The target is 50S ribosomal protein L30e.

Target sequence: MYIKVIFMKAANIIKDALKNKKLIIGTRTVTRGIKNGLVDTVIFASNCPEYIKSDLNYYAKITGMKLMEFEGNSAKLGETCGKPFNILVVGIKR

Starting antibody Fv, numbered sequentially along each chain (H: heavy, L: light; target residues have no prefix): VH: EVQLQQSGAELVKAGASVKLSCPASGLDFTFFFSHWVKQRPEQGLEWIGRISLGSDITKFDPKFQGKATITADTSSNTAYLQLSSLTSEDTAVYYCARGLLLYLEYWGQGTTLTVSS VL: DIQMTQSSSSFSVSLGDRVTITCKATEDIISLVAWYQQKPGSAPRLLISGADTLQTGVPSRFSGSGSGKDYTLSITSLQTEDVATYYCQQAYSRPYTFGGGTKLEIK

Here is the predicted structure of the unmutated complex.
């Protein structure tokens, strides 16, 4: 059985954004970035609350920004970002 | 013009499997979510599950776990629903639908599946 | 699972009527409700998202309201093309369950 190296597609996007200093971390900071027109893509953890996802759905509709689900919970998303805390939402700058 | 053109009606024997397709056109769906909905006259509408087209992550109603598999092929802009171990309870119309996340904004015309003994 | 109850399975209506269709959730769903219209032989069509947000191309005679557990879809000045079955759906918690439907029938 092969372990799919690419099963973490969102993770590769996050790592690339970290390298290029384009990653925004956290729901509050990402929301502020969205409102300022700075965000191209938002990636949310599997345990992201529905009320946050409803807000993201609305912003995607009005701004044209992209939405992706991360293949792990907020603890795993935090790890992927190199942080010792849980992260529900990250954004990728334009 | 946005179109979700579902595959045609299926007549399949109990115990077999079927794979329904939902090619889409008329919009860039790369970062949409593709949902599947089952409709029976007595049971109304039932949400089966969905796939994130951008990341291939699936979520299901627990009662369809093991029954349903949802996949997508981004190169052909097509979502798929596979149903296994078919029984008469699987006889229904199956809709695919797409949306930005939570709401079912674009719908296919439905595929009628009939399971015979 | 969250149950969505539409108390009336059908209404007899006349053209020009104001029609109100109700949907009740088993718990507070914080306005995460959609309304769909389905005509015989056709797929559902999204009318309202987020309890009150009218979708593009949907006539302004349709409106949605509600909060907590109780939500409504209203149609002012009913037209012939509005004769259909209407479903609510909660988007608060998976599985995203639908109401049982409310069918409008002409008197």
């Amino acid at each position: 059985m092969y372990i799919k190296v690419i099963f973490m597609k969102a993770a590769n996007i996050i790592k690339d954004a970290l390298k290029n200093k384009k990653l925004i971390i956290g729901t509050r900071t990402v929301t502020r970035g969205i409102k300022n027109g700075l965000v191209d893509t938002v990636i949310f953890a599997s345990n992201c609350p529905e009320y946050i996802k409803s807000d993201l759905n609305y912003y995607a509709k009005i701004t044209g920004m992209k939405l992706m689900e991360f293949e792990g919970n907020s603890a795993k998303l935090g790890e992927t970002c190199g942080k010792p805390f849980n992260i529900l939402v990250v954004g990728i700058k334009r | 013009e946005v179109q979700l053109q579902q595959s045609g009606a299926e007549l399949v024997k109990a115990g077999a499997s079927v794979k329904l397709s939902c090619p889409a056109s008329g919009l860039d769906f790369t970062f949409f979510f593709s949902h599947w909905v089952k409709q029976r006259p007595e049971q109304g509408l039932e949400w089966i599950g969905r796939i994130s087209l951008g990341s291939d992550i699936t979520k299901f109603d627990p009662k369809f776990q093991g029954k349903a598999t949802i996949t997508a092929d981004t190169s052909s802009n097509t979502a798929y629903l596979q149903l296994s171990s078919l029984t008469s309870e699987d006889t229904a119309v199956y809709y695919c639908a797409r949306g930005l996340l939570l709401y079912l904004e674009y719908w296919g015309q439905g595929t009628t599946l009939t399971v015979s003994s | 699972d969250i149950q969505m109850t539409q108390s009336s399975s059908s209404f007899s209506v006349s053209l020009g009527d104001r029609v109100t269709i109700t949907c009740k959730a088993t718990e507070d769903i914080i306005s995460l409700v959609a309304w769909y219209q389905q005509k015989p032989g056709s797929a559902p069509r999204l009318l309202i998202s987020g309890a009150d947000t009218l979708q593009t191309g949907v006539p302004s005679r349709f409106s949605g309201s509600g909060s907590g557990k109780d939500y409504t879809l209203s149609i002012t000045s009913l037209q012939t093309e509005d004769v259909a079955t209407y479903y609510c759906q909660q988007a608060y918690s998976r599985p995203y369950t639908f109401g049982g439907g409310t069918k409008l029938e002409i008197k």

All structures and effects on binding are a prediction model's presumably reasonable guesses, not measurements.

## Mutant 1

H:Ile57→Val with H:Leu101→Phe is predicted to bind far worse than the starting design, our first reference. Originally, H:Ile57 rests on target Glu69, Phe70 and Glu71, while H:Leu101 in CDR-H3 nestles among Phe44, Lys53, Asn57 and Leu67. A rigid ring may be too bulky there, but the mutant has no reliable placement to inspect.

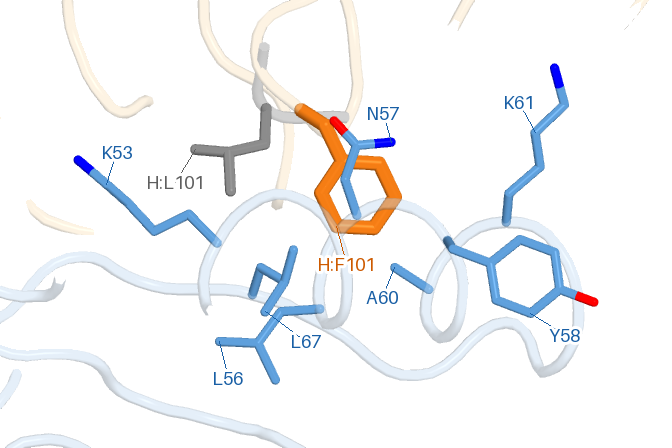
H:Leu101→Phe overlaid on the reference pose near Lys53, Asn57 and Leu67, with the old side chain gray, the new orange and target residues blue. Here and below, any dashes link polar atoms that lie close in one sampled model; the discussion ignores those that don't recur across predictions.

## Mutant 2

With H:Phe31→Ser and H:Ile57→Leu, computed binding drops sharply, and no dependable complex emerges. Serine probably cannot replace the CDR-H1 ring lying against target Lys66 and Met68, although leucine's different branching beside Glu69 could also matter.

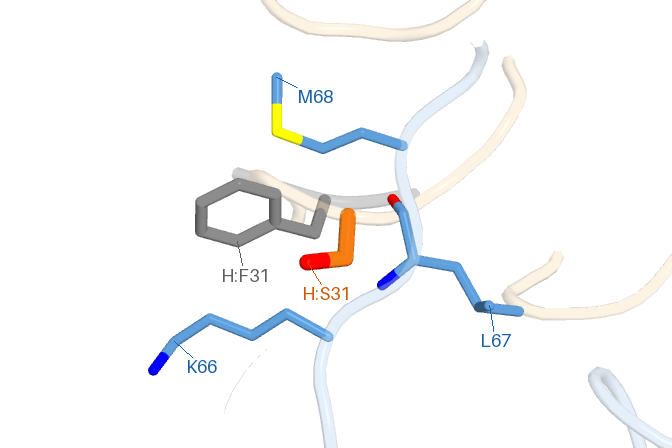
H:Phe31→Ser overlaid on the reference pose beside Lys66, Leu67 and Met68.

## Mutant 3

H:Leu53→Ala and L:Leu32→Ala make a much poorer predicted binder, of uncertain orientation. L:Leu32 in CDR-L1 covers target Glu50 and Ser54, which alanine may be too short to reach. H:Leu53 has no consistent target partner, so contacts cannot explain its part.

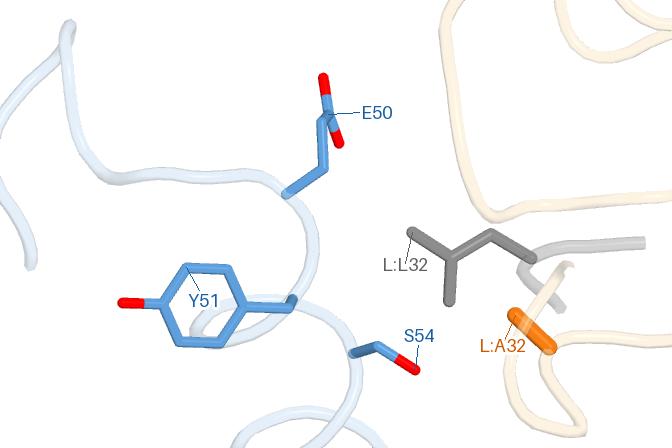
L:Leu32→Ala beside Glu50, Tyr51 and Ser54.

## Mutant 4

With H:Leu101→Val and L:Thr53→Ile, the modelled interaction gets stronger. L:Ile53 in CDR-L2 meets target Tyr58, where threonine had no lasting contact; a nonpolar side chain plausibly suits that ring. The shorter H:Val101 keeps Lys53 and Asn57 but gives up Phe44 and Leu67, and both H:101 and H:Leu102 lose their backbone hydrogen bonds to Asn57.

Meanwhile, H:Ser52 gains packing on Glu69 and H:Ser55 on Glu71. The gains apparently outweigh the losses, though neither change is isolated. Both enter the new reference.

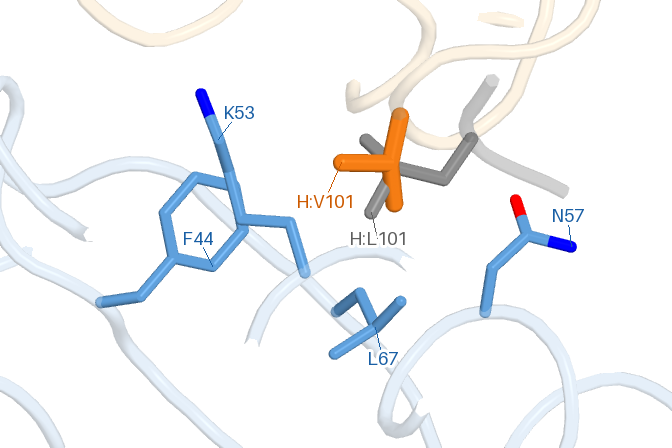
H:Leu101→Val among Phe44, Lys53, Asn57 and Leu67.

## Mutant 5

The combination H:Ile57→Phe, L:Ala91→Gly and L:Tyr96→Asn is far inferior by the score and cannot be placed reliably. Phenylalanine may crowd target Glu69 and Glu71. In CDR-L3, asparagine probably falls short of tyrosine's hydrogen bond to Glu50, while glycine could loosen the loop.

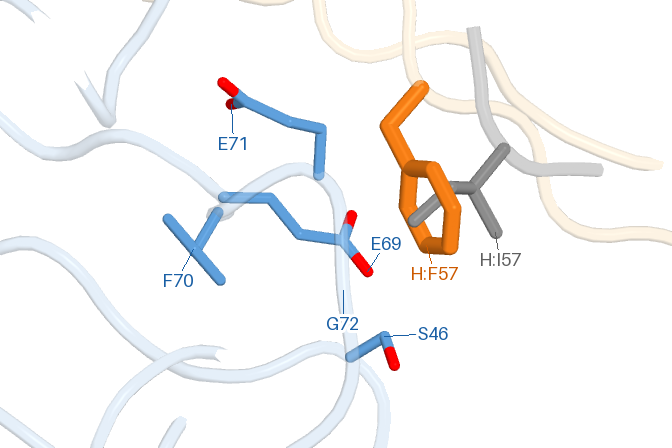
H:Ile57→Phe near Glu69, Phe70 and Glu71.

## Mutant 6

H:Phe33→Gly and L:Tyr96→Lys send computed binding steeply down, leaving the pose undetermined. Glycine removes the ring resting on target Phe44 and Glu69. Lysine could in principle pair with Glu50, but any such attraction seems insufficient to replace the aromatic contacts.

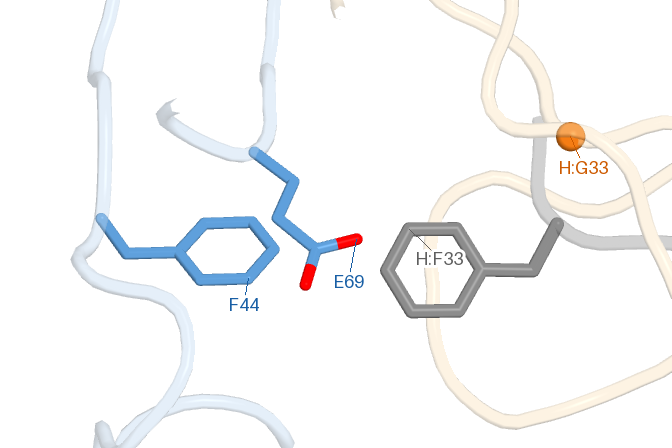
H:Phe33→Gly facing Phe44 and Glu69.

## Mutant 7

After H:Arg50→Tyr and L:Arg94→Glu, the modelled interaction is much weaker, with no trustworthy geometry. In the reference, H:Arg50 forms a salt bridge with target Glu69, and L:Arg94 with Glu50. Both also sit near the positive Lys53, but relieving that repulsion probably cannot repay losing the bridges and putting an acid beside Glu50.

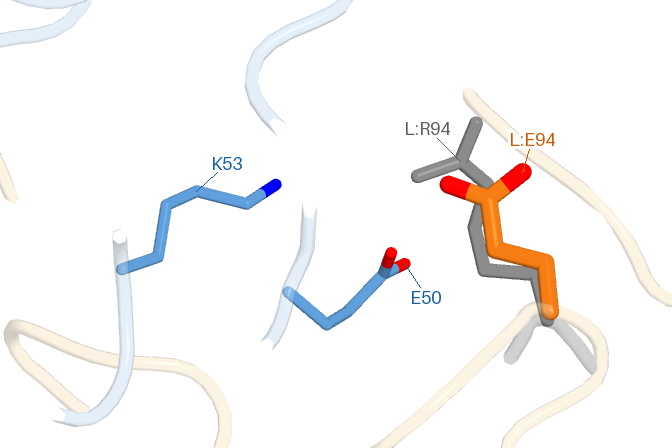
L:Arg94→Glu overlaid on the reference pose near Glu50 and Lys53.

## Mutant 8

H:Ser52→Asp with H:Ile57→Val is predicted to bind far worse, and its placement is unclear. H:Ser52 in CDR-H2 hydrogen-bonds to target Glu69, which aspartate would likely repel. Valine also shortens the side chain lying on Glu69 and Glu71, with unknown effect by itself.

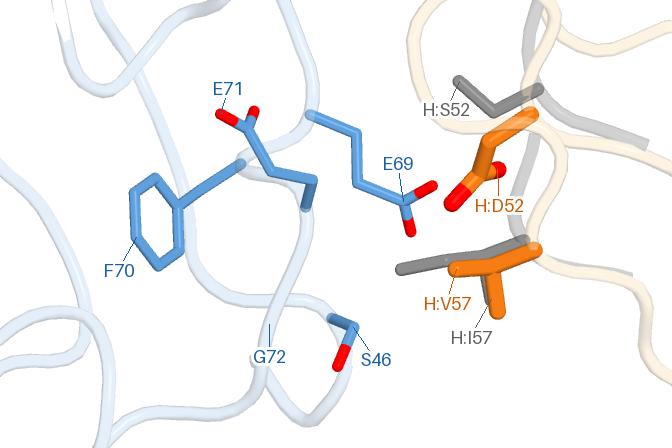
H:Ser52→Asp and H:Ile57→Val overlaid on the reference pose along Glu69, Phe70 and Glu71.

## Mutant 9

H:Gly54→Tyr and L:Tyr92→Trp yield a much poorer predicted binder without a convincing pose. The original residues only graze target Lys9 and Glu50, respectively, so lost contacts explain little. The larger rings may not fit these loops.

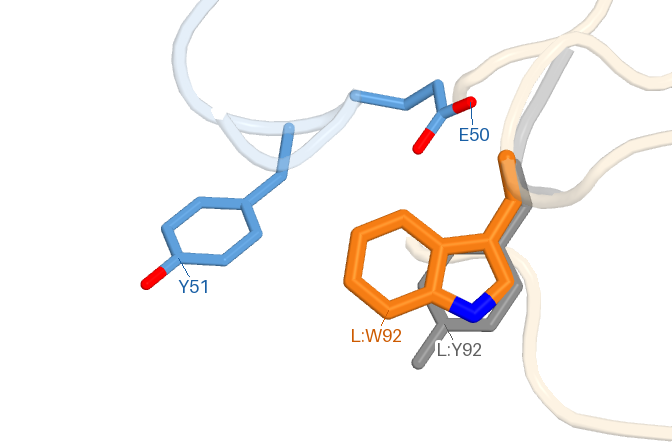
L:Tyr92→Trp overlaid on the reference pose by Glu50 and Tyr51.

## Mutant 10

With L:Leu32→Ile and L:Gln55→Glu, computed binding goes up. L:Gln55 has no stable partner in the reference, whereas glutamate forms a salt bridge with target Lys61. Isoleucine keeps Tyr51 and trades Glu50 for Ser54. The charge pairing is an appealing explanation, but the repacking may contribute too. This mutant becomes the reference.

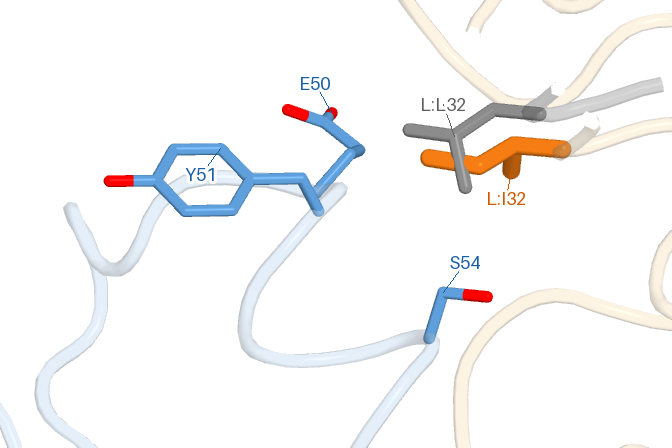
L:Leu32→Ile against Glu50, Tyr51 and Ser54.

## Mutant 11

H:Phe33→Ile and L:Tyr92→Asp greatly weaken the modelled interaction, leaving no credible arrangement. Isoleucine is hydrophobic but may lack the reach to cover target Phe44 and Glu69. Aspartate brings a potentially repulsive charge to where tyrosine brushes Glu50.

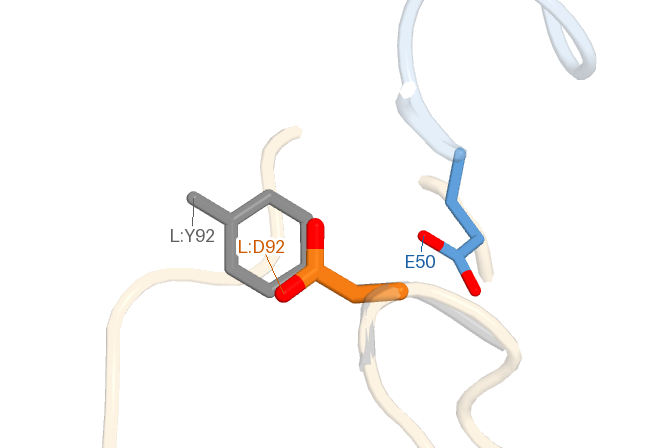
L:Tyr92→Asp overlaid on the reference pose beside Glu50.

## Mutant 12

The mutant carrying H:Asp56→Gly, H:Val101→Leu and L:Arg94→Leu is inferior by the score. H:Leu101 recovers target Leu67 and the backbone hydrogen bond to Asn57, but L:Leu94 forfeits the Glu50 salt bridge, and H:Gly56 merely skims Phe7. The antibody shifts, gaining contact with Met8 while H:Phe33 leaves Phe44 and Glu69. The losses presumably dominate, and the reference stays.

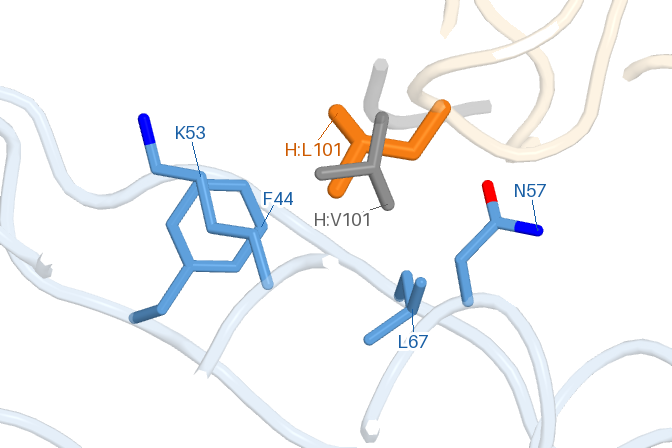
H:Val101→Leu among Phe44, Lys53, Asn57 and Leu67.

## Mutant 13

With H:Leu100→Ile, H:Tyr103→Leu and L:Ala91→Pro, computed binding falls heavily and the pose becomes uncertain. H:Tyr103 lies on target Asn57 and hydrogen-bonds to Ser54, a bond leucine's side chain cannot make. The other positions touch the target only lightly, though altered branching or a rigid proline could distort their loops.

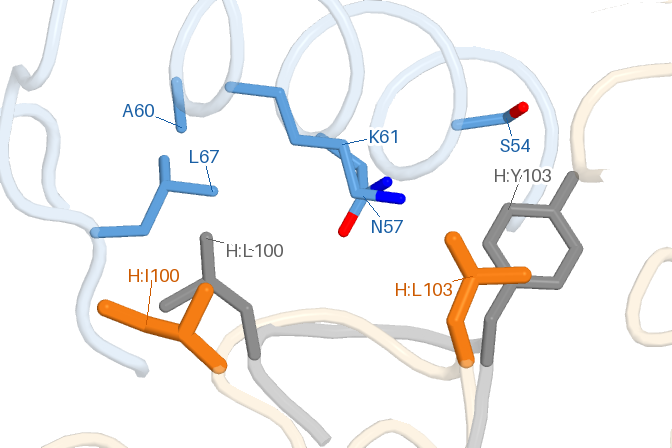
H:Leu100→Ile and H:Tyr103→Leu overlaid on the reference pose near Ser54, Asn57 and Ala60.

## Mutant 14

H:Thr30→Asp, H:Ile57→Val and H:Val101→Leu make a better predicted binder, which becomes the reference. Leucine again restores contact with target Leu67 and the backbone bond to Asn57. H:Val57 keeps Glu69 and Glu71, while H:Asp30 loses threonine's contact with Phe7. As the antibody shifts, H:Phe33 gains Leu67 and Met68, H:Ser52 bonds to Glu69's backbone, and H:Ser55 gives up some contacts with Glu69 and Glu71.

Unlike in mutant 12, leucine returns with H:Phe33 still engaged, which may explain the difference. Valine's acceptance at H:57 also suggests that the accompanying changes drove the drops in mutants 1 and 8, although the backgrounds differ.

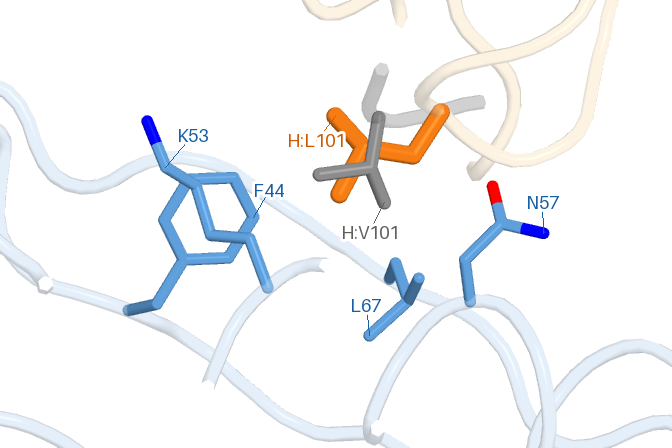
H:Val101→Leu beside Phe44, Lys53, Asn57 and Leu67.

## Mutant 15

Together, H:Gly99→Ala, L:Val33→Leu and L:Ser93→Gln make the modelled interaction far weaker, with no settled placement. Contacts offer little explanation: L:Ser93 just brushes target Glu50, and the others have no persistent partner. Added bulk might disturb the loops from within.

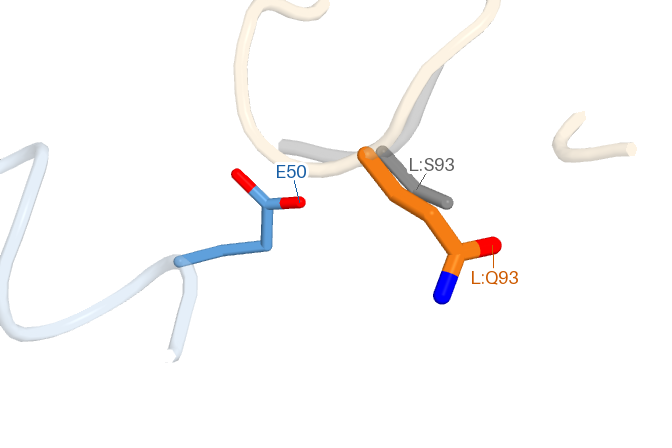
L:Ser93→Gln overlaid on the reference pose near Glu50.

## Mutant 16

Bearing H:Phe33→Leu, H:Asp56→Asn and H:Tyr103→Phe, the antibody is predicted to bind much worse and has no clear pose. H:Phe33 now spans target Phe44, Leu67, Met68 and Glu69, a surface leucine may cover poorly. H:Tyr103, next to Asn57, loses its hydroxyl, while H:Asp56 has no regular contact to lose.

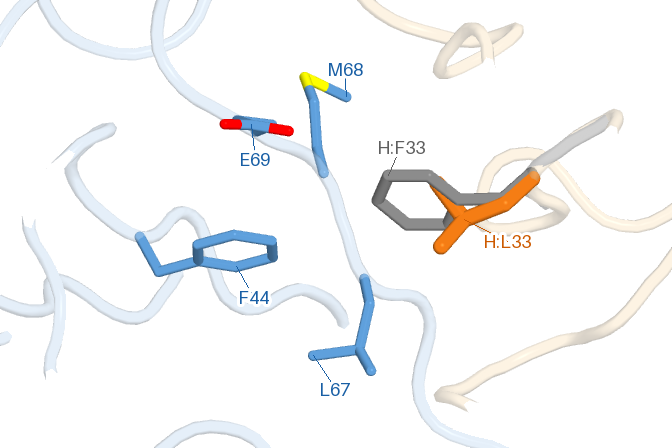
H:Phe33→Leu overlaid on the reference pose against Phe44, Leu67, Met68 and Glu69.

## Mutant 17

H:Gly54→Asp with L:Tyr92→Leu is far inferior by the score and gives no reliable complex. H:Gly54 lightly touches target Lys9 and Met68; aspartate might attract the lysine, but this spot may need glycine's small size or flexibility. Leucine removes the ring now resting on Glu50.

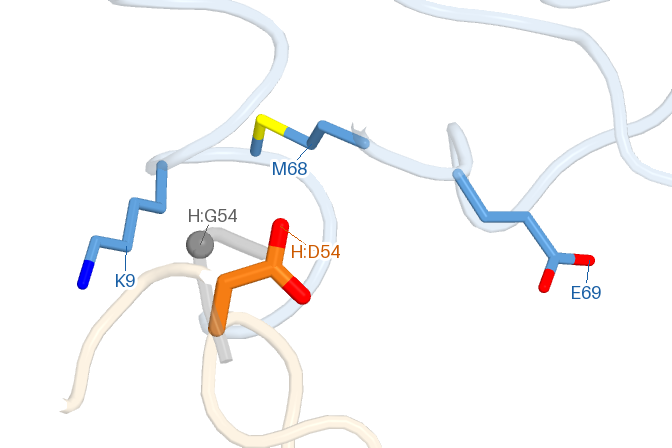
H:Gly54→Asp near Lys9, Met68 and Glu69.

## The resulting design

Mutant 14 is the best overall, predicted to bind far better than the start through a confidently modelled interface. It carries H:Thr30→Asp, H:Ile57→Val, L:Leu32→Ile, L:Thr53→Ile and L:Gln55→Glu, with H:101 back to leucine.

Final sequence: VH: EVQLQQSGAELVKAGASVKLSCPASGLDFDFFFSHWVKQRPEQGLEWIGRISLGSDVTKFDPKFQGKATITADTSSNTAYLQLSSLTSEDTAVYYCARGLLLYLEYWGQGTTLTVSS VL: DIQMTQSSSSFSVSLGDRVTITCKATEDIISIVAWYQQKPGSAPRLLISGADILETGVPSRFSGSGSGKDYTLSITSLQTEDVATYYCQQAYSRPYTFGGGTKLEIK

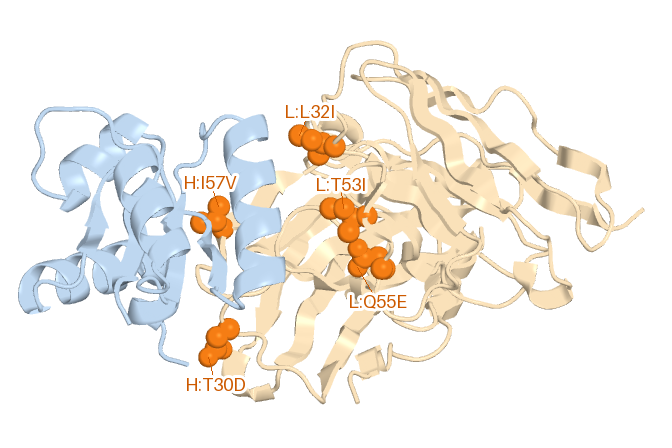
The final complex, with the target pale blue, the binder pale orange and side chains differing from the start as orange spheres.

## What this target wants

The predictions favor a hydrophobic center: aromatic H:Phe31 and H:Phe33 along the target strand from Lys66 to Glu69, and an aliphatic H:101 near Phe44, with leucine also reaching Leu67. The CDR-H3 backbone hydrogen-bonds to Asn57, and H:Leu100, H:Leu102 and H:Tyr103 line the same helix. Branched nonpolar side chains suit H:57 beside Glu71, and L:30 and L:32 beside Tyr51 and Ser54.

Around this center, they favor complementary polar groups: H:Arg50 and H:Lys59 pairing with Glu69, small serines at H:52 and H:55 bonding to its backbone, and L:Glu55 pairing with Lys61.

Because the changes come in groups, the cautions are inferences. The predictions argue against removing the rings at H:31 and H:33, replacing the tyrosines at H:103, L:92 and L:96, adding rings at H:57 or H:101, and enlarging H:Gly54. They also disfavor losing H:Arg50 or L:Arg94, or placing acids beside target Glu50 and Glu69.